# Designing a minibinder against ribosomal protein uL22

The target is large ribosomal subunit protein uL22 from Myxococcia.

Target sequence: MAEGRGRSHTATLRYLRVAPRKVRLLVDMIRNRPVEDALDLLRHSNKGASTAVYKLLDSALSNVTEGELDWDLDRLYVAKAYVNEGPTMRRFRPRAMGRATRIRKRTSHVTIELGEY

Starting minibinder: PPVIEEEDFDAFLAPFPESQREVMRAMVAAARNDDDDDDDDDYVPIDVTFPNGKSYSFRVRLKRQ

The predicted pose of the binder on its target:
């Protein structure tokens, strides 16, 4: 059971207003990559879905620079990344002619484990 | 969790490091891209654990247009 340096920190975004399928594409793209490479990949993807994940990873770099994480910036990588479906929010939109349309807004719980290799 | 009014959100964020503020703003921005024709105010949860292990939980009340 060899792991990198054996250190990990988990970051989470809960109730993110992005459909799980969209976020899953992002997390699959960045899994097992150095954080700097993951940031480059996210920068070139769709803004609405990727911005929160991008900023979360960028905060990891800031934490190391500020000395809050005693980690080597060059060894920081995405050890795990996954998405769980969060609750679906129901909204009603009044429409002409007395109709009401139910709108479903899905949410995601995103978990990223950072490691040092 | 505490509710932060939309007009107070920037002031509420001021003591946070810029990197954490940007994450929280991005989570609110994702919620703002929802339906524009909703009559009710939206309560957007912000529930985040950052890579340094610090966690925060609160709601932002977005006023309807």
């Amino acid at each position: 059971m060899a792991e990198g340096r054996g250190r990990s920190h988990t970051a989470t975004l809960r109730y993110l207003r992005v459909a799980p399928r969209k976020v899953r594409l992002l997390v699959d793209m960045i899994r097992n990559r150095p954080v700097e490479d993951a940031l480059d990949l996210l920068r070139h993807s769709n803004k609405g879905a990727s911005t929160a994940v991008y900023k979360l990873l960028d905060s990891a770099l800031s934490n190391v620079t500020e000395g809050e994480l005693d980690w080597d910036l060059d060894r920081l990588y995405v050890a795990k990344a996954y998405v769980n479906e969060g609750p679906t929010m129901r909204r009603f939109r009044p429409r002409a002619m007395g109709r009401a349309t139910r709108i479903r807004k899905r949410t995601s719980h995103v978990t990223i484990e950072l490691g040092e290799y | 969790p505490p509710v932060i009014e939309e007009e107070d959100f920037d002031a509420f964020l001021a003591p946070f490091p810029e990197s954490q503020r940007e994450v929280m703003r991005a989570m609110v921005a994702a919620a703002r891209n929802d339906d524009d024709d909703d009559d009710d105010d939206d309560y957007v949860p912000i529930d985040v654990t950052f890579p340094n292990g610090k966690s925060y939980s609160f709601r932002v009340r977005l006023k309807r247009q």

Every structure and binding outcome here is a computed prediction, with no affinity measurement behind it.

## Trial 1: E22→A

The binder's helical E22 lies against target K55 and forms a salt bridge with it. With alanine there, predicted affinity is essentially unchanged, so the starting design remains the baseline, the best design so far. A22 still touches K55, which suggests the charge pair is dispensable.

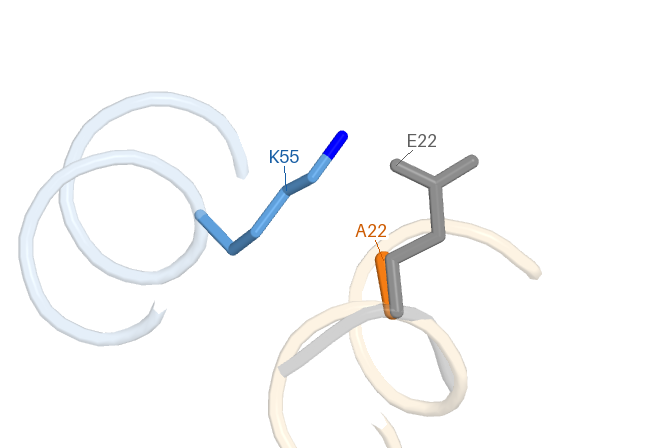
E22→A beside target K55, with the old side chain gray, the new one orange and target residues blue. Throughout, dashed lines are the polar contacts of just the one model drawn; a bond that most other predictions lack is treated as absent in the text.

## Trial 2: S19→R/V23→I/M27→K/Y43→M

On the binder helix, S19 touches target S59, V23 rests against K55 and L56, and M27 meets L13 and L16. Binder strand residue Y43 hydrogen-bonds to target R17 through the backbone. The variant is predicted to bind far worse and is dropped. No reliable complex emerges. A lysine among leucines is a plausible culprit, but the four substitutions cannot be separated.

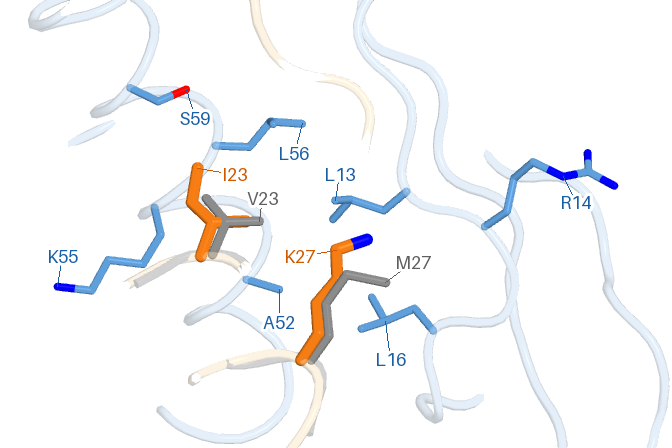
M27→K and V23→I overlaid on the baseline complex, near target L13, L16, K55 and L56.

## Trial 3: S19→A

Binder S19 sits against target S59. The predicted effect of alanine is neutral, and the baseline stands. A19 keeps the contact, so the serine hydroxyl seems to add little. A salt bridge from binder D37 to target R93 disappears at no evident cost.

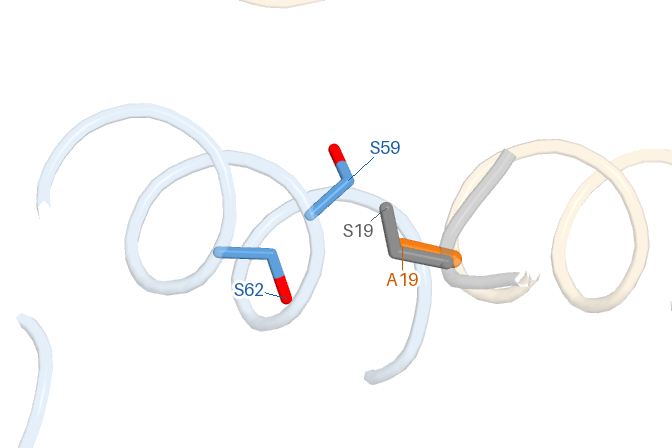
S19→A with target S59 and S62.

## Trial 4: P45→N

P45, in the binder's interface strand, leans on target Y15. Asparagine is predicted to bind about equally well and is not kept. N45 also touches Y15, so this contact apparently does not require the proline ring.

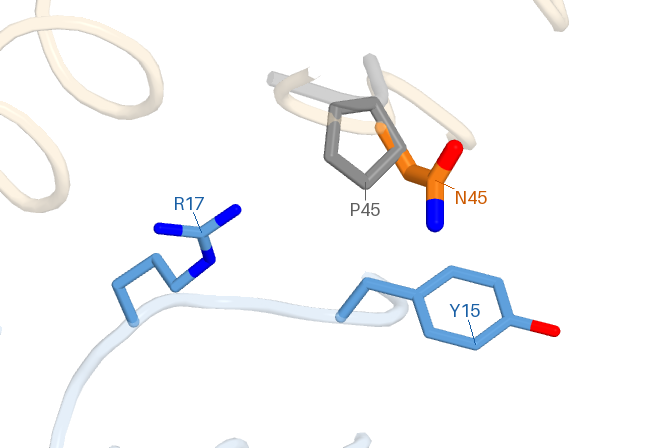
P45→N with target Y15 and R17.

## Trial 5: A26→N/D38→E/P45→M/D47→E

Binder A26 fits against target T51 and A52, loop residue D38 pairs with R91, and P45 touches Y15. Binder D47 contacts Y15 and holds R14 by both a backbone hydrogen bond and a salt bridge. Predicted affinity decreases sharply, leaving the baseline in place. The binder has no dependable placement; crowding at position 26 is one possible cause among several.

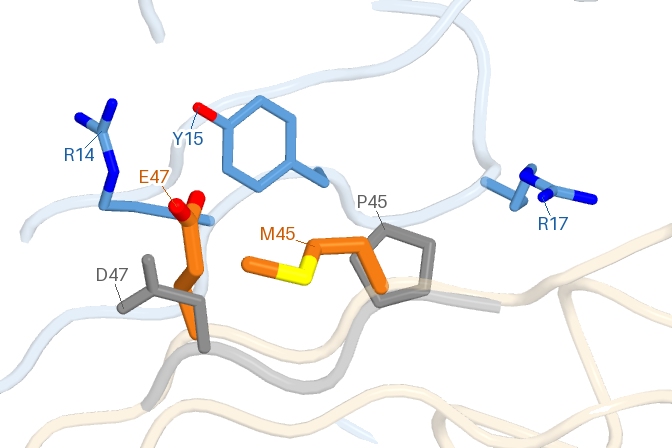
D47→E and P45→M overlaid on the baseline complex, near target R14, Y15 and R17.

## Trial 6: V23→A

Binder V23 nestles against K55 and L56 on the target helix. Shortening it is predicted to destabilize the complex severely, and valine stays. This substitution alone leaves no convincing binding mode, probably because the two lost methyl groups supply essential nonpolar packing.

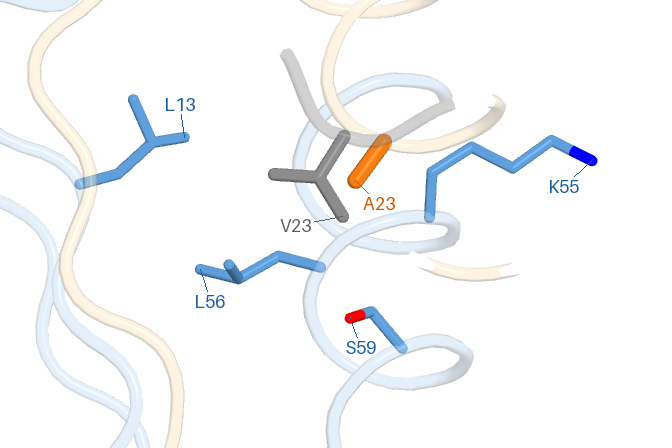
V23→A with target L13, K55, L56 and S59.

## Trial 7: A31→Q

A31, late in the binder helix, touches target R17. Glutamine is predicted to diminish binding greatly and is discarded. Q31 still meets R17, but binder D37 and D42 lose salt bridges to target R93 and R91, respectively. The larger side chain may disturb the neighboring acidic loop, though the contacts do not fully explain so large a drop.

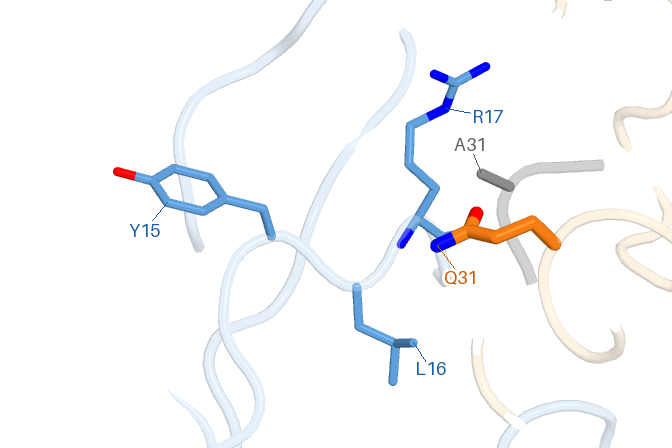
A31→Q with target Y15, L16 and R17.

## Trial 8: E22→Q/A26→E/D38→E/D40→E

Binder E22 and D38 form salt bridges with target K55 and R91, A26 lies against T51 and A52, and D40 grazes R91. The predicted effect is negative, so the baseline holds. Q22 hydrogen-bonds to K55 and E26 retains the alanine's partners, while E38 only brushes target R95 and E40 makes no lasting contact. Losing the R91 pairing or confining a carboxylate at position 26 could each be responsible.

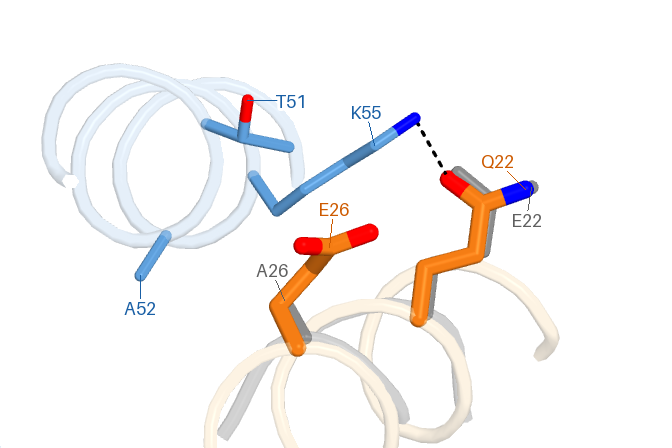
A26→E and E22→Q with target T51, A52 and K55.

## Trial 9: S19→D/V23→A/D47→K/Y56→F

Binder S19 touches target S59, V23 meets K55 and L56, and D47 engages R14 and Y15. The binder's Y56 has no stable target partner. This combination is predicted to bind much worse and is set aside. No credible complex forms. V23→A did that by itself, so little can be learned about the others, although K47 could repel target R14.

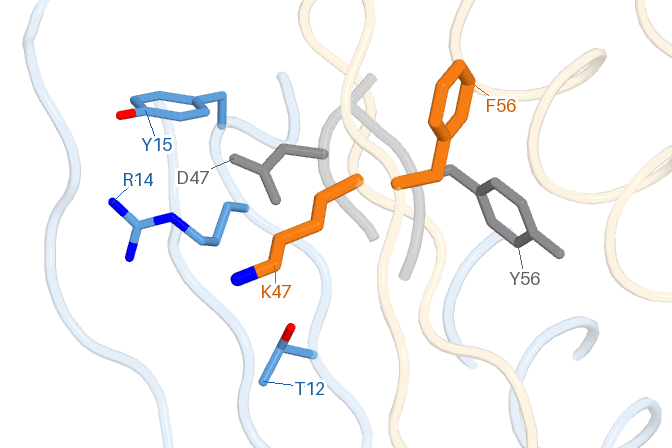
D47→K and Y56→F overlaid on the baseline complex, with target T12, R14 and Y15.

## Trial 10: S19→H

Binder S19 contacts only target S59. With histidine, predicted affinity increases, and this design becomes the baseline. H19 hydrogen-bonds to target S59 and E66 and lies against S59 and S62. The imidazole probably helps by reaching polar partners that serine and alanine cannot. Nearby, binder P51 gains contact with target S59, while F50 leaves L56.

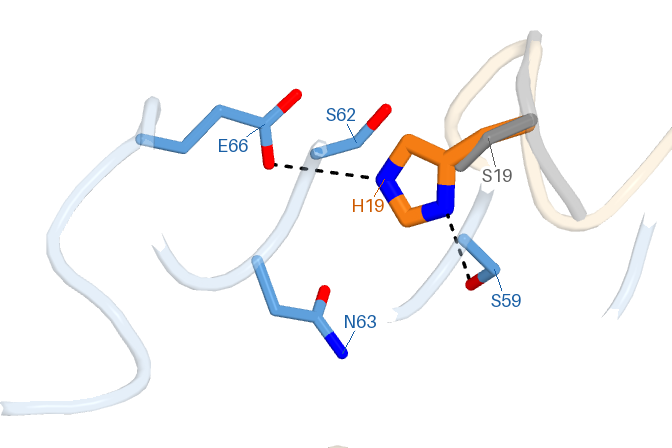
S19→H with target S59, S62, N63 and E66.

## Trial 11: P51→A

P51, in the loop after the binder's interface strand, touches target A11, S59, A60 and L114. Alanine is predicted to stabilize the complex and joins H19 in the baseline. A51 contacts target H9, A60 and N63, with backbone hydrogen bonds to H9 and N63, and binder N52 adds another to N63. Removing the ring frees a backbone NH and likely lets the loop settle differently. That seems to outweigh losing the hydrogen bonds from binder T49 to target T12 and the contact of D34 with K105.

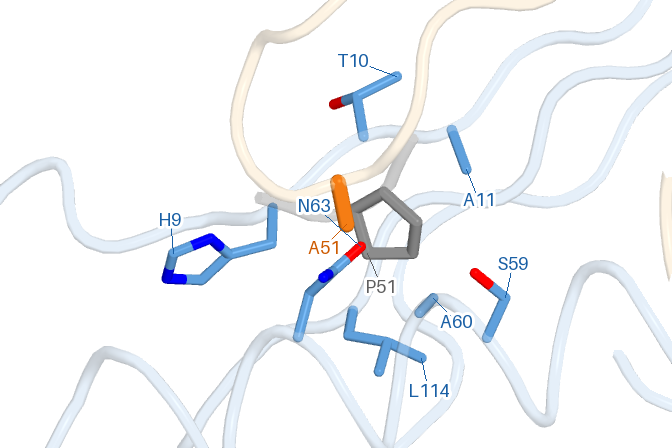
P51→A with target H9, A11, S59, A60, N63 and L114.

## Trial 12: P45→E/D47→F/F50→Y/N52→D

Binder P45 touches target Y15, D47 engages R14 and Y15, F50 now meets S59, and N52 holds N63. Together these substitutions are predicted to diminish binding, and none is kept. E45 still touches Y15, and F47 preserves the backbone bond to R14 but not the salt bridge. Y50 hydrogen-bonds to S59 and reaches A11 and N63, while D52 disengages and A51 loses its A60 contact and its bond to N63. The missing charge pair and the rearranged loop are both reasonable suspects.

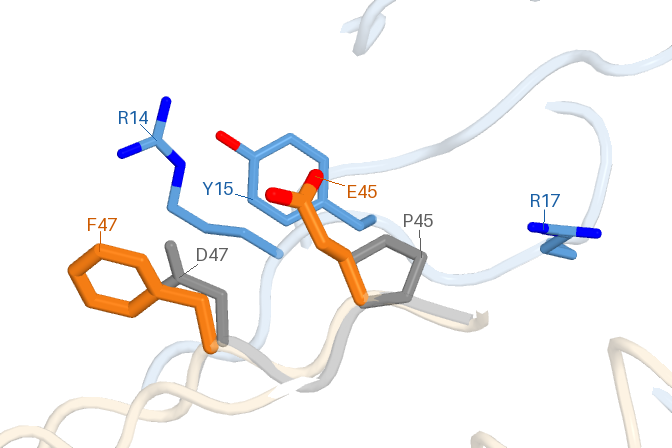
D47→F and P45→E with target R14, Y15 and R17.

## Trial 13: Q20→E

Binder Q20 only skims target S59 and N63. Glutamate makes no appreciable difference to predicted affinity, so the baseline is unchanged. E20 has no persistent target contact, as fits a peripheral position.

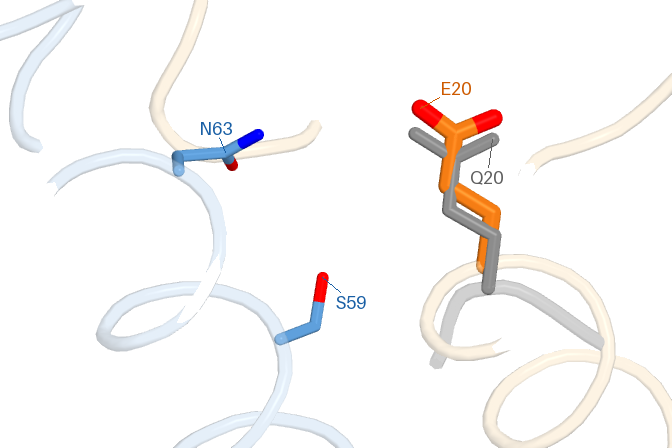
Q20→E with target S59 and N63.

## Trial 14: A30→V

A30, on the binder helix, lies at the very edge of contact with target L16, R17 and V18. The predicted effect of valine is negligible, and alanine stays. V30 rests against L16 and R17, but binder A26 loses target T51, so one contact may simply offset another.

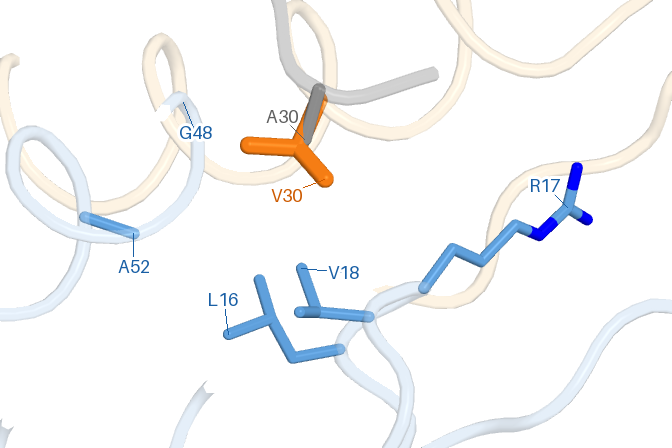
A30→V with target L16, R17, V18, G48 and A52.

## Trial 15: E22→D

Binder E22 pairs with target K55. Aspartate is predicted to bind much as the baseline does and is not adopted. D22 maintains the salt bridge; taken with the alanine result, this suggests that neither exact length nor charge is critical here.

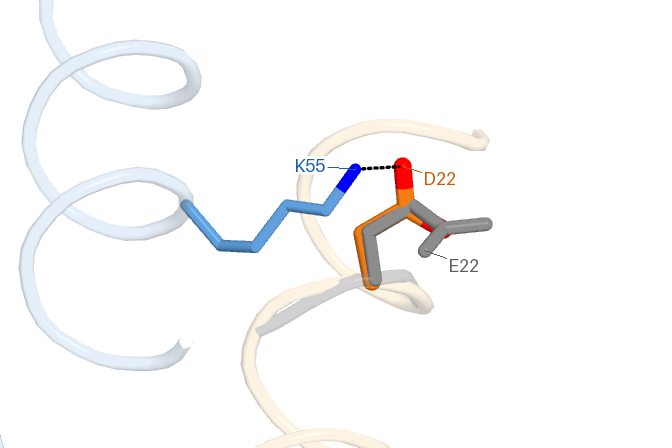
E22→D beside target K55.

## Trial 16: E22→W/A30→D/D36→E/Y43→I

Binder E22 pairs with target K55, A30 skirts L16, R17 and V18, D36 touches K105, and Y43 makes its backbone bond to R17. The predicted effect is strongly negative, and the baseline is retained. The binder finds no well-defined position. Tryptophan's bulk or an aspartate beside nonpolar L16 and V18 might be the cause, but neither is tested alone.

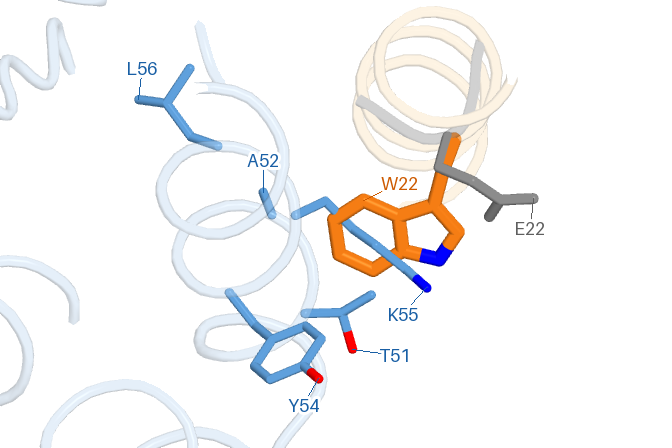
E22→W overlaid on the baseline complex, near target T51, A52, Y54, K55 and L56.

## Trial 17: R64→K

R64, near the binder's C terminus, has no sustained contact with the target. Predicted affinity holds level with lysine, and the baseline keeps arginine. K64 is equally unengaged, as expected for a conservative change outside the interface.

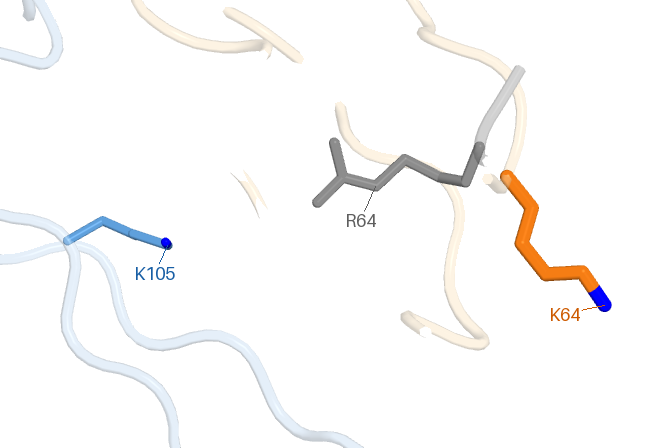
R64→K with target K105.

## Trial 18: D35→A/V44→A/N52→D/S57→N

In the baseline, binder D35 and S57 have no regular target partners, V44 brushes target R17, and N52 touches N63 and hydrogen-bonds to it through the backbone. The set is predicted to boost binding, and all four substitutions enter the baseline. D52 keeps the N63 interactions, A35 grazes R17, and A44 and N57 stay clear of the target. Elsewhere, binder D34 gains a salt bridge to target R17 and M27 gains contact with L16, while D38 loses its bridge to R91. The benefit may come indirectly, from better seating of the helix, and no single substitution can be credited.

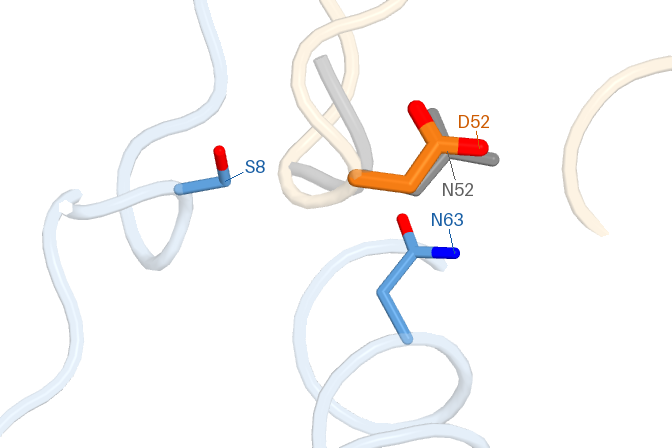
N52→D with target S8 and N63.

## Trial 19: V23→Q

Binder V23 sits against target K55 and L56. Glutamine is predicted to bind far worse, so valine remains. Q23 keeps both neighbors and hydrogen-bonds to the L56 backbone. However, binder H19 loses its bond to target E66, A51 and D52 lose theirs to N63, and E22 approaches the like-charged D58. A longer polar side chain probably shifts the helix at a site suited to compact nonpolar packing.

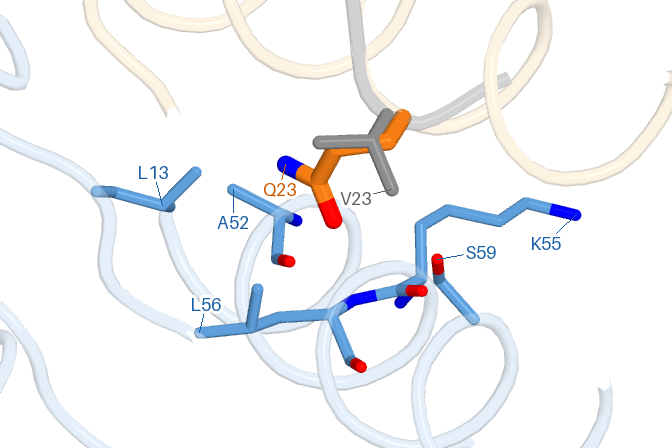
V23→Q with target L13, A52, K55, L56 and S59.

## The final design

The best design is that of trial 18, carrying S19→H/D35→A/V44→A/P51→A/N52→D/S57→N. It is predicted to bind far better than the starting design, and its interface is modelled with confidence.

Final sequence: PPVIEEEDFDAFLAPFPEHQREVMRAMVAAARNDADDDDDDDYAPIDVTFADGKSYNFRVRLKRQ

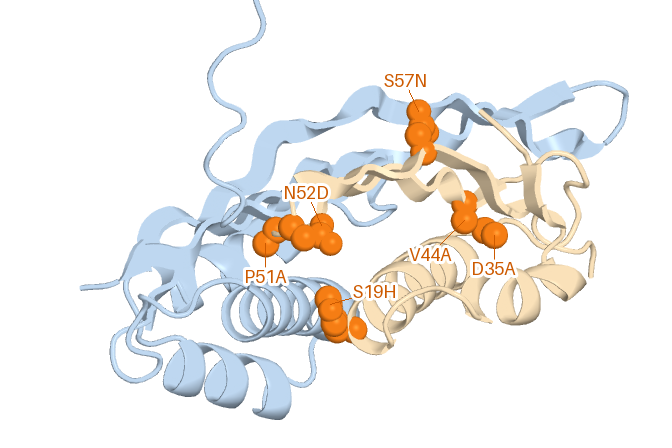
The whole final complex, with the target pale blue, the binder pale orange and side chains that differ from the start as orange spheres.

## What uL22 wants from a binder

The predictions favor a binder helix with a close-fitting nonpolar face. Valine at 23, against target K55 and L56, is the clearest requirement, since both alanine and glutamine carry large predicted penalties. M27 covers target L13 and L16, and A26 fits against T51 and A52, though neither is varied alone. Alanine is preferred over glutamine at 31, beside target R17. At 19, histidine is favored, bridging target S59 and E66.

Alongside the helix, the modelled binder strand uses backbone hydrogen bonds from Y43, D47 and T49 to target R17, R14 and T12, with V48 against L13. In the following loop, the predictions favor alanine over proline at 51, where the backbone and that of residue 52 engage target N63.

Binder acids complement the target's arginines: D47 pairs with R14, D34 and D42 with R17, D39 and D42 with R91, and D36 with R93. The loop pairings shift between designs, so general negative charge there may matter more than any one bridge.

Binder positions 20, 22, 30, 45 and 64 tolerate the single substitutions tried, without predicted gain. The predictions argue most firmly against shrinking V23, making it polar, or putting a long side chain at 31. New charges at 26, 27 or 30 and removal of the acid at 47 also warrant caution, although that evidence comes only from combined substitutions.